# Nanobody substitutions against ribonuclease VapC

The target is ribonuclease VapC from Cyanophyceae.

Target sequence: MGYLLDTNIVTAILKDNQVVVERLSAVRLQGKDVFISCITYLETEAGLLAVKATKKLARFQNLCRTDLRVLLLDTMEIVHQAAAISADLRLKGTPIQMADILIAATAISYNLIVVSDDSDMLRVQGLIVENWRR

Starting nanobody, numbered sequentially along the chain: QVQLVESGGGLVQAGGSLRLSCAASGFTSSINNVWWYRQAPGKEREWVAAIRTSDGSTWYADSVKGRFTISRDNAKNTVYLQMNSLKPEDTAVYYCNVNAYEGDVAVEDYWGQGTQVTVSA

The two are predicted to dock like this:
Amino acid sequence: MGYLLDTNIVTAILKDNQVVVERLSAVRLQGKDVFISCITYLETEAGLLAVKATKKLARFQNLCRTDLRVLLLDTMEIVHQAAAISADLRLKGTPIQMADILIAATAISYNLIVVSDDSDMLRVQGLIVENWRR
Amino acid sequence: QVQLVESGGGLVQAGGSLRLSCAASGFTSSINNVWWYRQAPGKEREWVAAIRTSDGSTWYADSVKGRFTISRDNAKNTVYLQMNSLKPEDTAVYYCNVNAYEGDVAVEDYWGQGTQVTVSA
């Protein structure tokens, strides 16, 4: 079973958070696949471009060629999952941002564990969440 | 120019043994981690074993633990996969995979072209 990192966890890796970095290495050496959604790729690249962080951007791009794999929103199953999540949370009166919904839907569609420290992810029914910061 | 060359594959009867080699050449930066993967026809690529070359630590998939041993020869810049008690289910193309690092950052990802292992009943 593989992992899907959210944007906050990727940011922590780029800031050299030792707990997260060591956990990524251990998971990779155990042969587990580690992914990010193309939504996380978008959010991370846009944030780094906006502040002209060229060294961190290069580091992020290297991570996506080596330790991480990027998953696209390229199946209708992801779209259906995202719609179901969005509808469920709206009916409960606890909506979350569309970016988080798409990340969660990707994880459910690929049967992945989401790595996040964001409590909003805990609202998504059927999502397995781990927090590598703690 | 960095190259990874797998060798040692072949046809063997169940219960037999093979030793695969992954020879690395052309490295100008340190390598740290080496993985073996395999891919059977019609199946997704699966991880088999890993070694951290700096300290010799090893990891194995449950399906091969106790039967396969990954090892290194730093003088030859080569990693081996000793495969014992082979089963028909071990039939696959076997690949080695290496990251090259600058400090703590993996900067390049290299794959060999693979070596075929066929285990007959």

All structures and binding effects described here are predictions from computer models of the interface, not measurements.

## Variant 1: R52F + E108Y

The binder substitutions R52F + E108Y rank far worse than the starting design, which remains the incumbent (the best design so far). In that design, R52 in CDR2 grazes target L29, and E108 in CDR3 grazes target T66. The variant trades both flexible, charged side chains for aromatic rings, and the complex can no longer be modelled with confidence. The rings may be hard to accommodate at the margins of the interface, but neither substitution can be singled out.

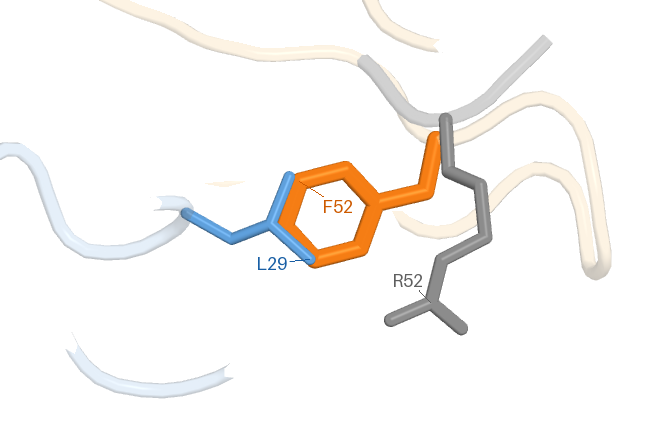
R52F near target L29, with the variant laid onto the earlier pose, the old side chain in gray, the new one in orange and target residues in blue. Only one of the repeated predictions is pictured each time, with dashes for its possible hydrogen bonds; the description keeps to bonds found in a majority of the models.

## Variant 2: N33Y

N33Y is predicted to diminish binding sharply and is dropped. Binder N33, in CDR1, rests against L29 on a target helix. Tyrosine could in principle cover more of that leucine, yet the variant has no reliable binding pose. The site may lack room for a large ring, or it may depend on something particular to asparagine.

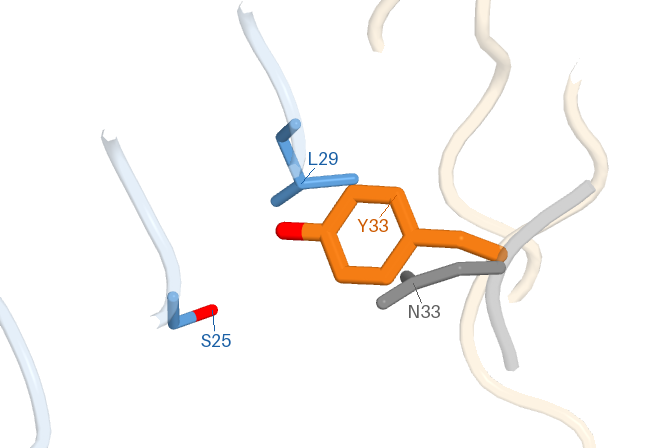
N33Y laid onto the earlier pose, with target S25 and L29.

## Variant 3: R52G

R52G ranks lower than the incumbent, so arginine stays. Glycine removes the side chain that brushes target L29, and the placement of the binder becomes uncertain. So light a contact does not readily explain the loss. Glycine also frees the backbone, which may loosen CDR2.

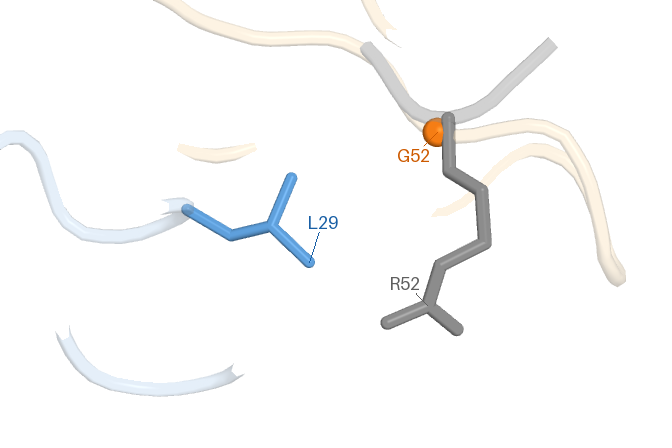
R52G laid onto the earlier pose, beside target L29.

## Variant 4: D109T

D109T is expected to enhance affinity greatly and becomes the incumbent. In CDR3, the binder's aspartate only skims target R65 and T66, whereas threonine sits firmly against T66 on the same helix.

Threonine offers a methyl group for nonpolar contact while keeping a polar hydroxyl. It also removes a negative charge, which is costly to shield from water and may be unwelcome near the acidic target residue D67. Either effect could contribute to the gain.

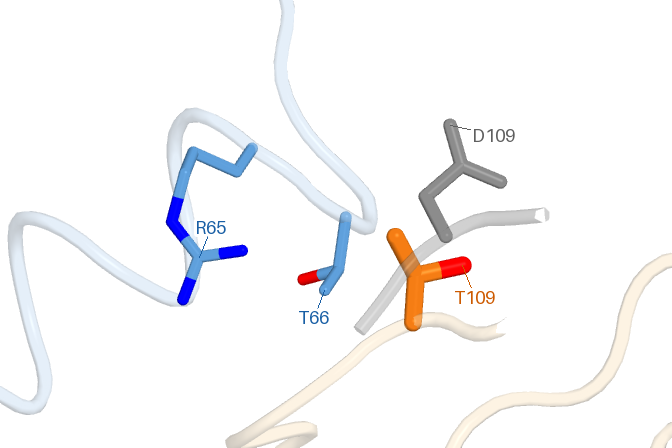
D109T with target R65 and T66.

## Variant 5: V107F

Added to the new incumbent, V107F comes out far behind in the prediction and is not kept. Binder V107, in CDR3, makes a backbone hydrogen bond to target N62. With phenylalanine, no dependable pose emerges. The bond itself needs no particular side chain, so a plausible reading is that the ring does not fit while the loop lies this way against the target helix.

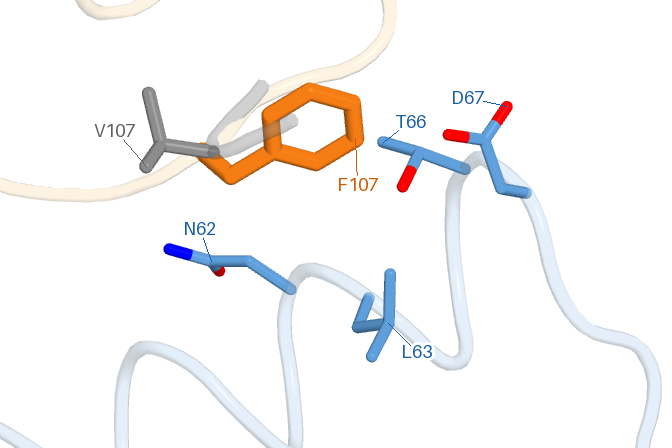
V107F laid onto the earlier pose, with target N62, L63, T66 and D67.

## Variant 6: Y101R

Y101R ranks much worse, leaving the incumbent unchanged. The CDR3 tyrosine lightly touches target D67. An arginine might be expected to pair with that aspartate, but R101 finds no lasting partner on the target, and the binder shifts.

In the shifted pose, binder W35 meets target L29, binder N97 hydrogen-bonds to target R28, and binder T109 hydrogen-bonds to target D67. Meanwhile, binder N99 loses its hydrogen bond to D67, and binder A106 leaves target T66. The new contacts apparently fail to make up for the lost ones.

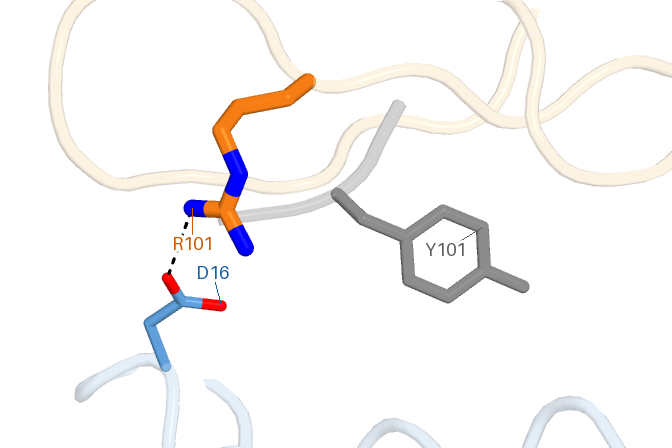
Y101R with target D16, the old binder laid onto the new pose.

## Variant 7: N33S

The prediction puts N33S far behind the incumbent, and it is discarded. Serine is polar like the binder's asparagine but shorter, so it has less surface to offer target L29. The model cannot settle on a pose. Since both a larger and a smaller residue fare badly, bulk alone is not the explanation, and the position may need the specific reach and amide group of asparagine.

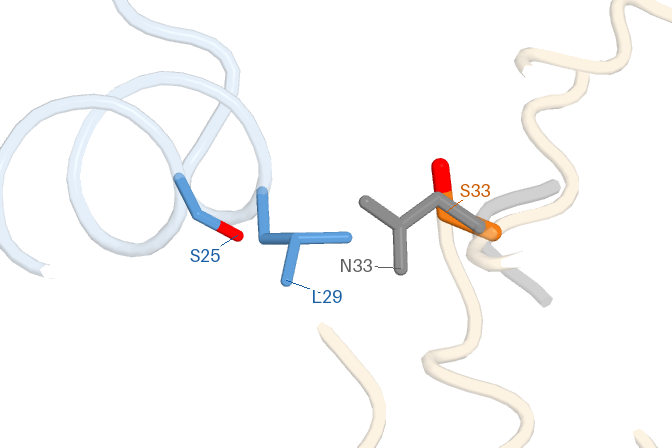
N33S laid onto the earlier pose, with target S25 and L29.

## Variant 8: A106V

A106V is expected to reduce affinity substantially, so alanine is retained. The methyl group of this binder CDR3 residue lies against target T66, and with valine the binding arrangement becomes unreliable. Valine branches close to the backbone, which could crowd a snug contact or alter the shape of the loop.

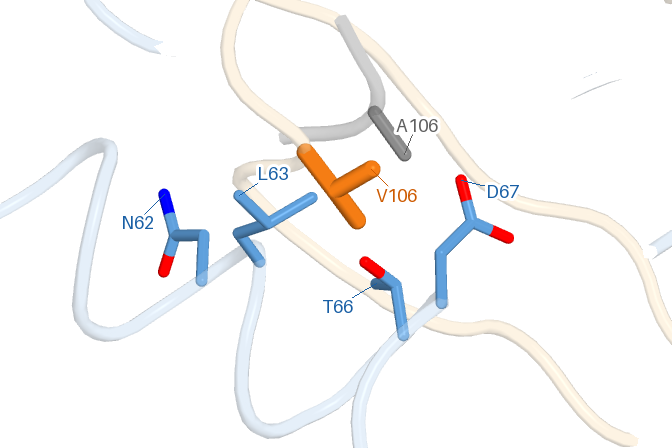
A106V laid onto the earlier pose, with target N62, L63, T66 and D67.

## Variant 9: N33L + W35Y

Together, N33L + W35Y rank far lower and are set aside. Both positions are in the binder's CDR1. N33 contacts target L29, while W35 lies against target R28 and hydrogen-bonds to its backbone. The variant yields no trustworthy pose.

Leucine is close to asparagine in size but lacks its polar group. Tyrosine has a smaller ring than tryptophan and places its hydrogen-bond donor differently. Either change could disturb the hold on this helix, and their effects cannot be separated.

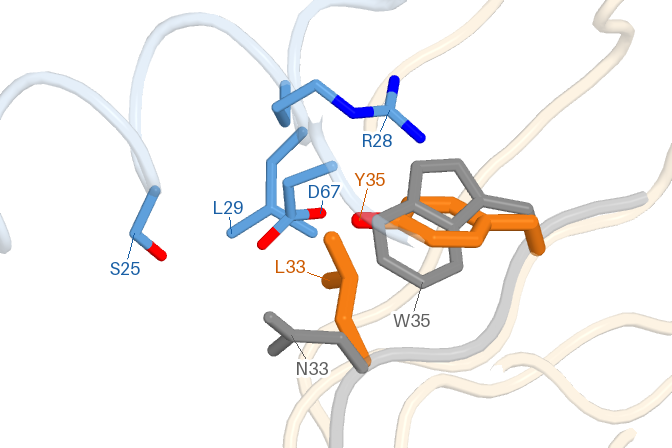
N33L + W35Y laid onto the earlier pose, with target S25, R28, L29 and D67.

## Variant 10: R52G

Made this time in the design carrying T109, R52G is predicted to diminish binding severely and is dropped. In this incumbent, binder R52 rests fully against target L29, and without it the pose is again uncertain. The firmer contact may explain the larger penalty, as the nonpolar stem of arginine can cover a leucine while its charged tip stays in water.

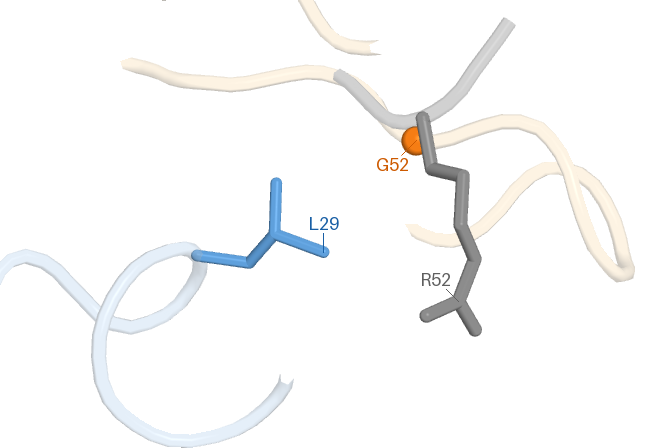
R52G beside target L29, with the variant laid onto the earlier pose.

## Variant 11: N99Q + Y101R

N99Q + Y101R comes out ahead in the prediction, and both CDR3 substitutions join T109 in the incumbent. Binder N99 hydrogen-bonds to target D67, but the longer Q99 bonds to S25 on a different target helix. R101 gives up the tyrosine's faint contact with D67 and forms no stable one of its own.

The binder shifts, and its A106 leaves target T66. In exchange, binder W35 gains contact with target L29, and two framework residues engage: Y37 hydrogen-bonds to target R28, and E44 forms a salt bridge with target R69.

Y101R alone ranks far worse against the same incumbent, so N99Q makes the difference when arginine is present, perhaps by supplying an anchor suited to a shifted pose. Whether R101 itself helps is unresolved.

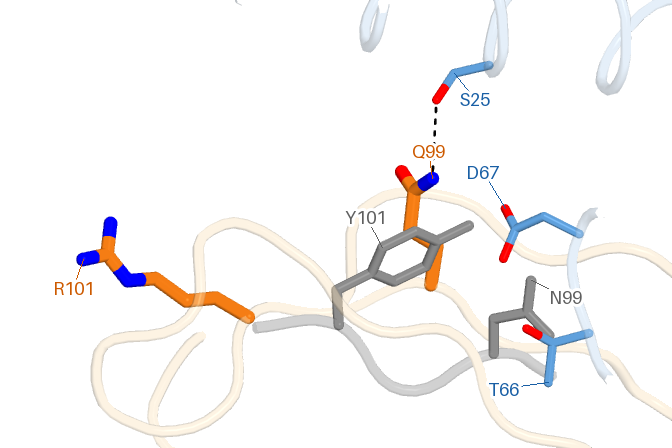
N99Q + Y101R with target S25, T66 and D67.

## Variant 12: R52S

R52S ranks much lower than the new incumbent and is not carried forward. Binder R52 still leans on target L29, and the serine variant cannot be placed with confidence. Serine lacks the unusual backbone freedom of glycine, so the poor showing of both suggests that the long side chain itself matters.

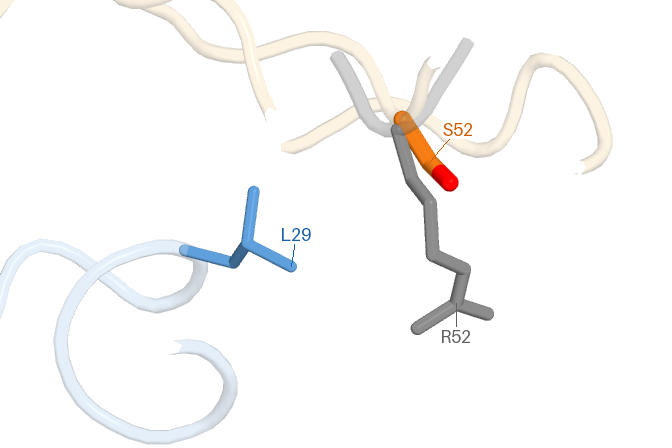
R52S laid onto the earlier pose, beside target L29.

## Variant 13: V107F

In the design carrying Q99, R101 and T109, V107F is predicted to boost binding and becomes the incumbent. Binder V107 here makes only glancing contact with target V21 and R59. Phenylalanine reaches a hydrophobic patch formed by target I13, V21 and L63, and its backbone hydrogen-bonds to target R59. Its neighbors also engage, with binder A106 making a backbone hydrogen bond to target D16 and binder E108 settling against R59.

The same substitution ranks far worse in variant 5. The intervening shift seems to have brought position 107 to a place where a ring has room and nonpolar partners, so the value of this substitution depends on the pose it enters.

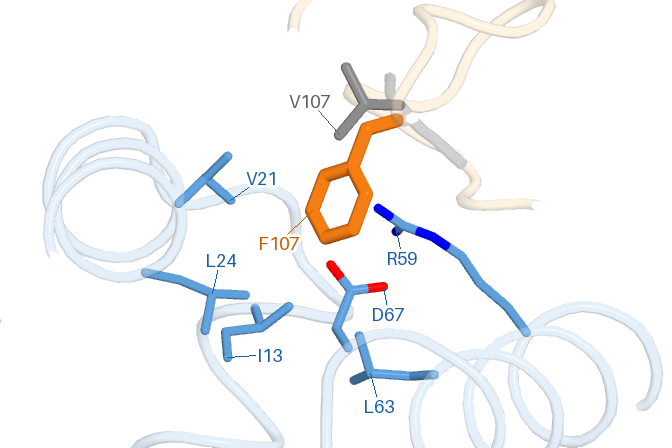
V107F with target I13, V21, L24, R59, L63 and D67.

## Variant 14: Q99N

The reversion Q99N ranks worse, and glutamine stays. Binder Q99 hydrogen-bonds to target S25, whereas asparagine holds no consistent target contact and does not recover its earlier bond to D67. Binder E108 also loses its close contact with target R59. The two amides differ by a single methylene group, which suggests that reach is what counts in this pose.

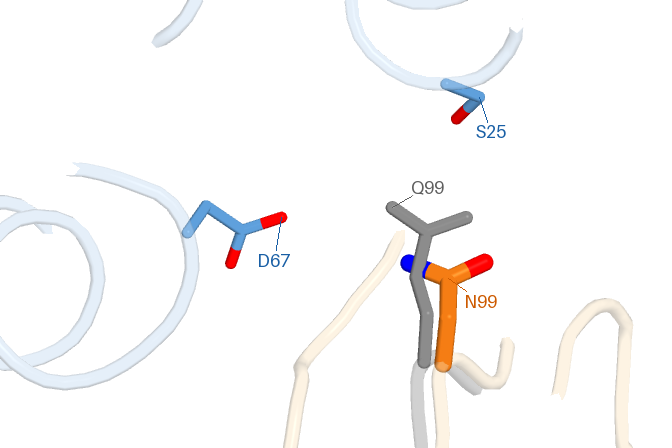
Q99N with target S25 and D67.

## Variant 15: N33M + N97R

N33M + N97R is expected to reduce affinity markedly, so the incumbent stands. In CDR1, methionine contacts target L29 just as asparagine does. In CDR3, binder N97 hydrogen-bonds to target R28, but R97 instead bonds to the backbone of target G31 and forms a salt bridge with target D33. The binder adopts a different pose.

An arginine facing R28 would bring like charges together, which could drive the rearrangement, although the methionine may also contribute. A new salt bridge does not by itself make a better interface.

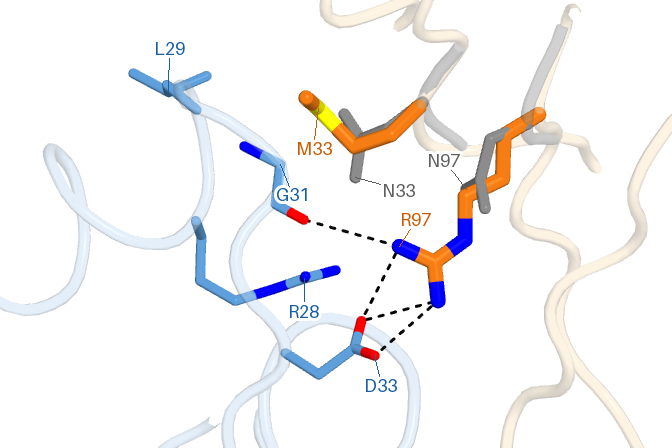
N33M + N97R with target R28, L29, G31 and D33, the old binder laid onto the new pose.

## Variant 16: I51W + T109Q

I51W + T109Q falls far behind in the prediction and is discarded. At position 51 in the binder's CDR2, tryptophan only grazes target L29, as isoleucine does. Binder T109 lies against target T66 and D67, hydrogen-bonds to D67, and makes a backbone hydrogen bond to target N62. Glutamine keeps only the D67 interactions.

Further along CDR3, binder V105 loses contact with target R59, A106 loses its bond to target D16, and F107 pulls away from target I13. Compact threonine may hold the loop in register better than glutamine, but an indirect effect of the bulky tryptophan cannot be excluded.

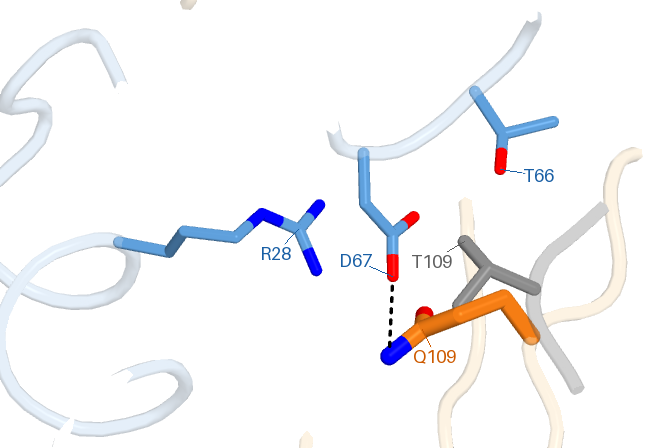
T109Q with target R28, T66 and D67.

## Final design

The best design overall is variant 13, which carries N99Q + Y101R + V107F + D109T, all in CDR3. It ranks far better than the starting nanobody, and its interface is modelled with confidence.

Final sequence: QVQLVESGGGLVQAGGSLRLSCAASGFTSSINNVWWYRQAPGKEREWVAAIRTSDGSTWYADSVKGRFTISRDNAKNTVYLQMNSLKPEDTAVYYCNVQAREGDVAFETYWGQGTQVTVSA

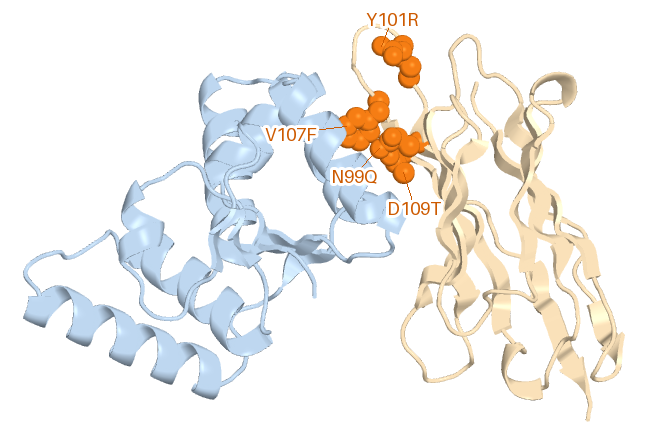
The final complex, with the target in pale blue, the binder in pale orange and the side chains that differ from the start as orange spheres.

## What the predictions favor

Around target R28 and L29, the predictions favor keeping the original binder residues. N33, W35, A50, R52 and W59 surround L29, and W47 covers Q30 and G31. W35 hydrogen-bonds to the backbone of R28, and Y37 and N97 also bond to that arginine. Asparagine at 33 and the long arginine at 52 rank above every replacement tried, though some were tested only in pairs.

In CDR3, the preferred side chains are an amide at 99 long enough to reach target S25, a compact threonine at 109 against target T66 and D67, and an aromatic ring at 107 once the pose presents it to target I13, V21 and L63. The modelled interface also pairs binder E108 with target R59 and binder E44 with target R69, although binder R45 leaves a like charge near R69.

The predictions argue against shortening residues 52 or 99, placing a larger or smaller residue at 33, and introducing R101 without Q99. Branching at 106 is disfavored in the earlier pose, and a positive charge at 97 is suspect. Because the pose can move, a substitution that ranks poorly is worth retesting after the interface shifts.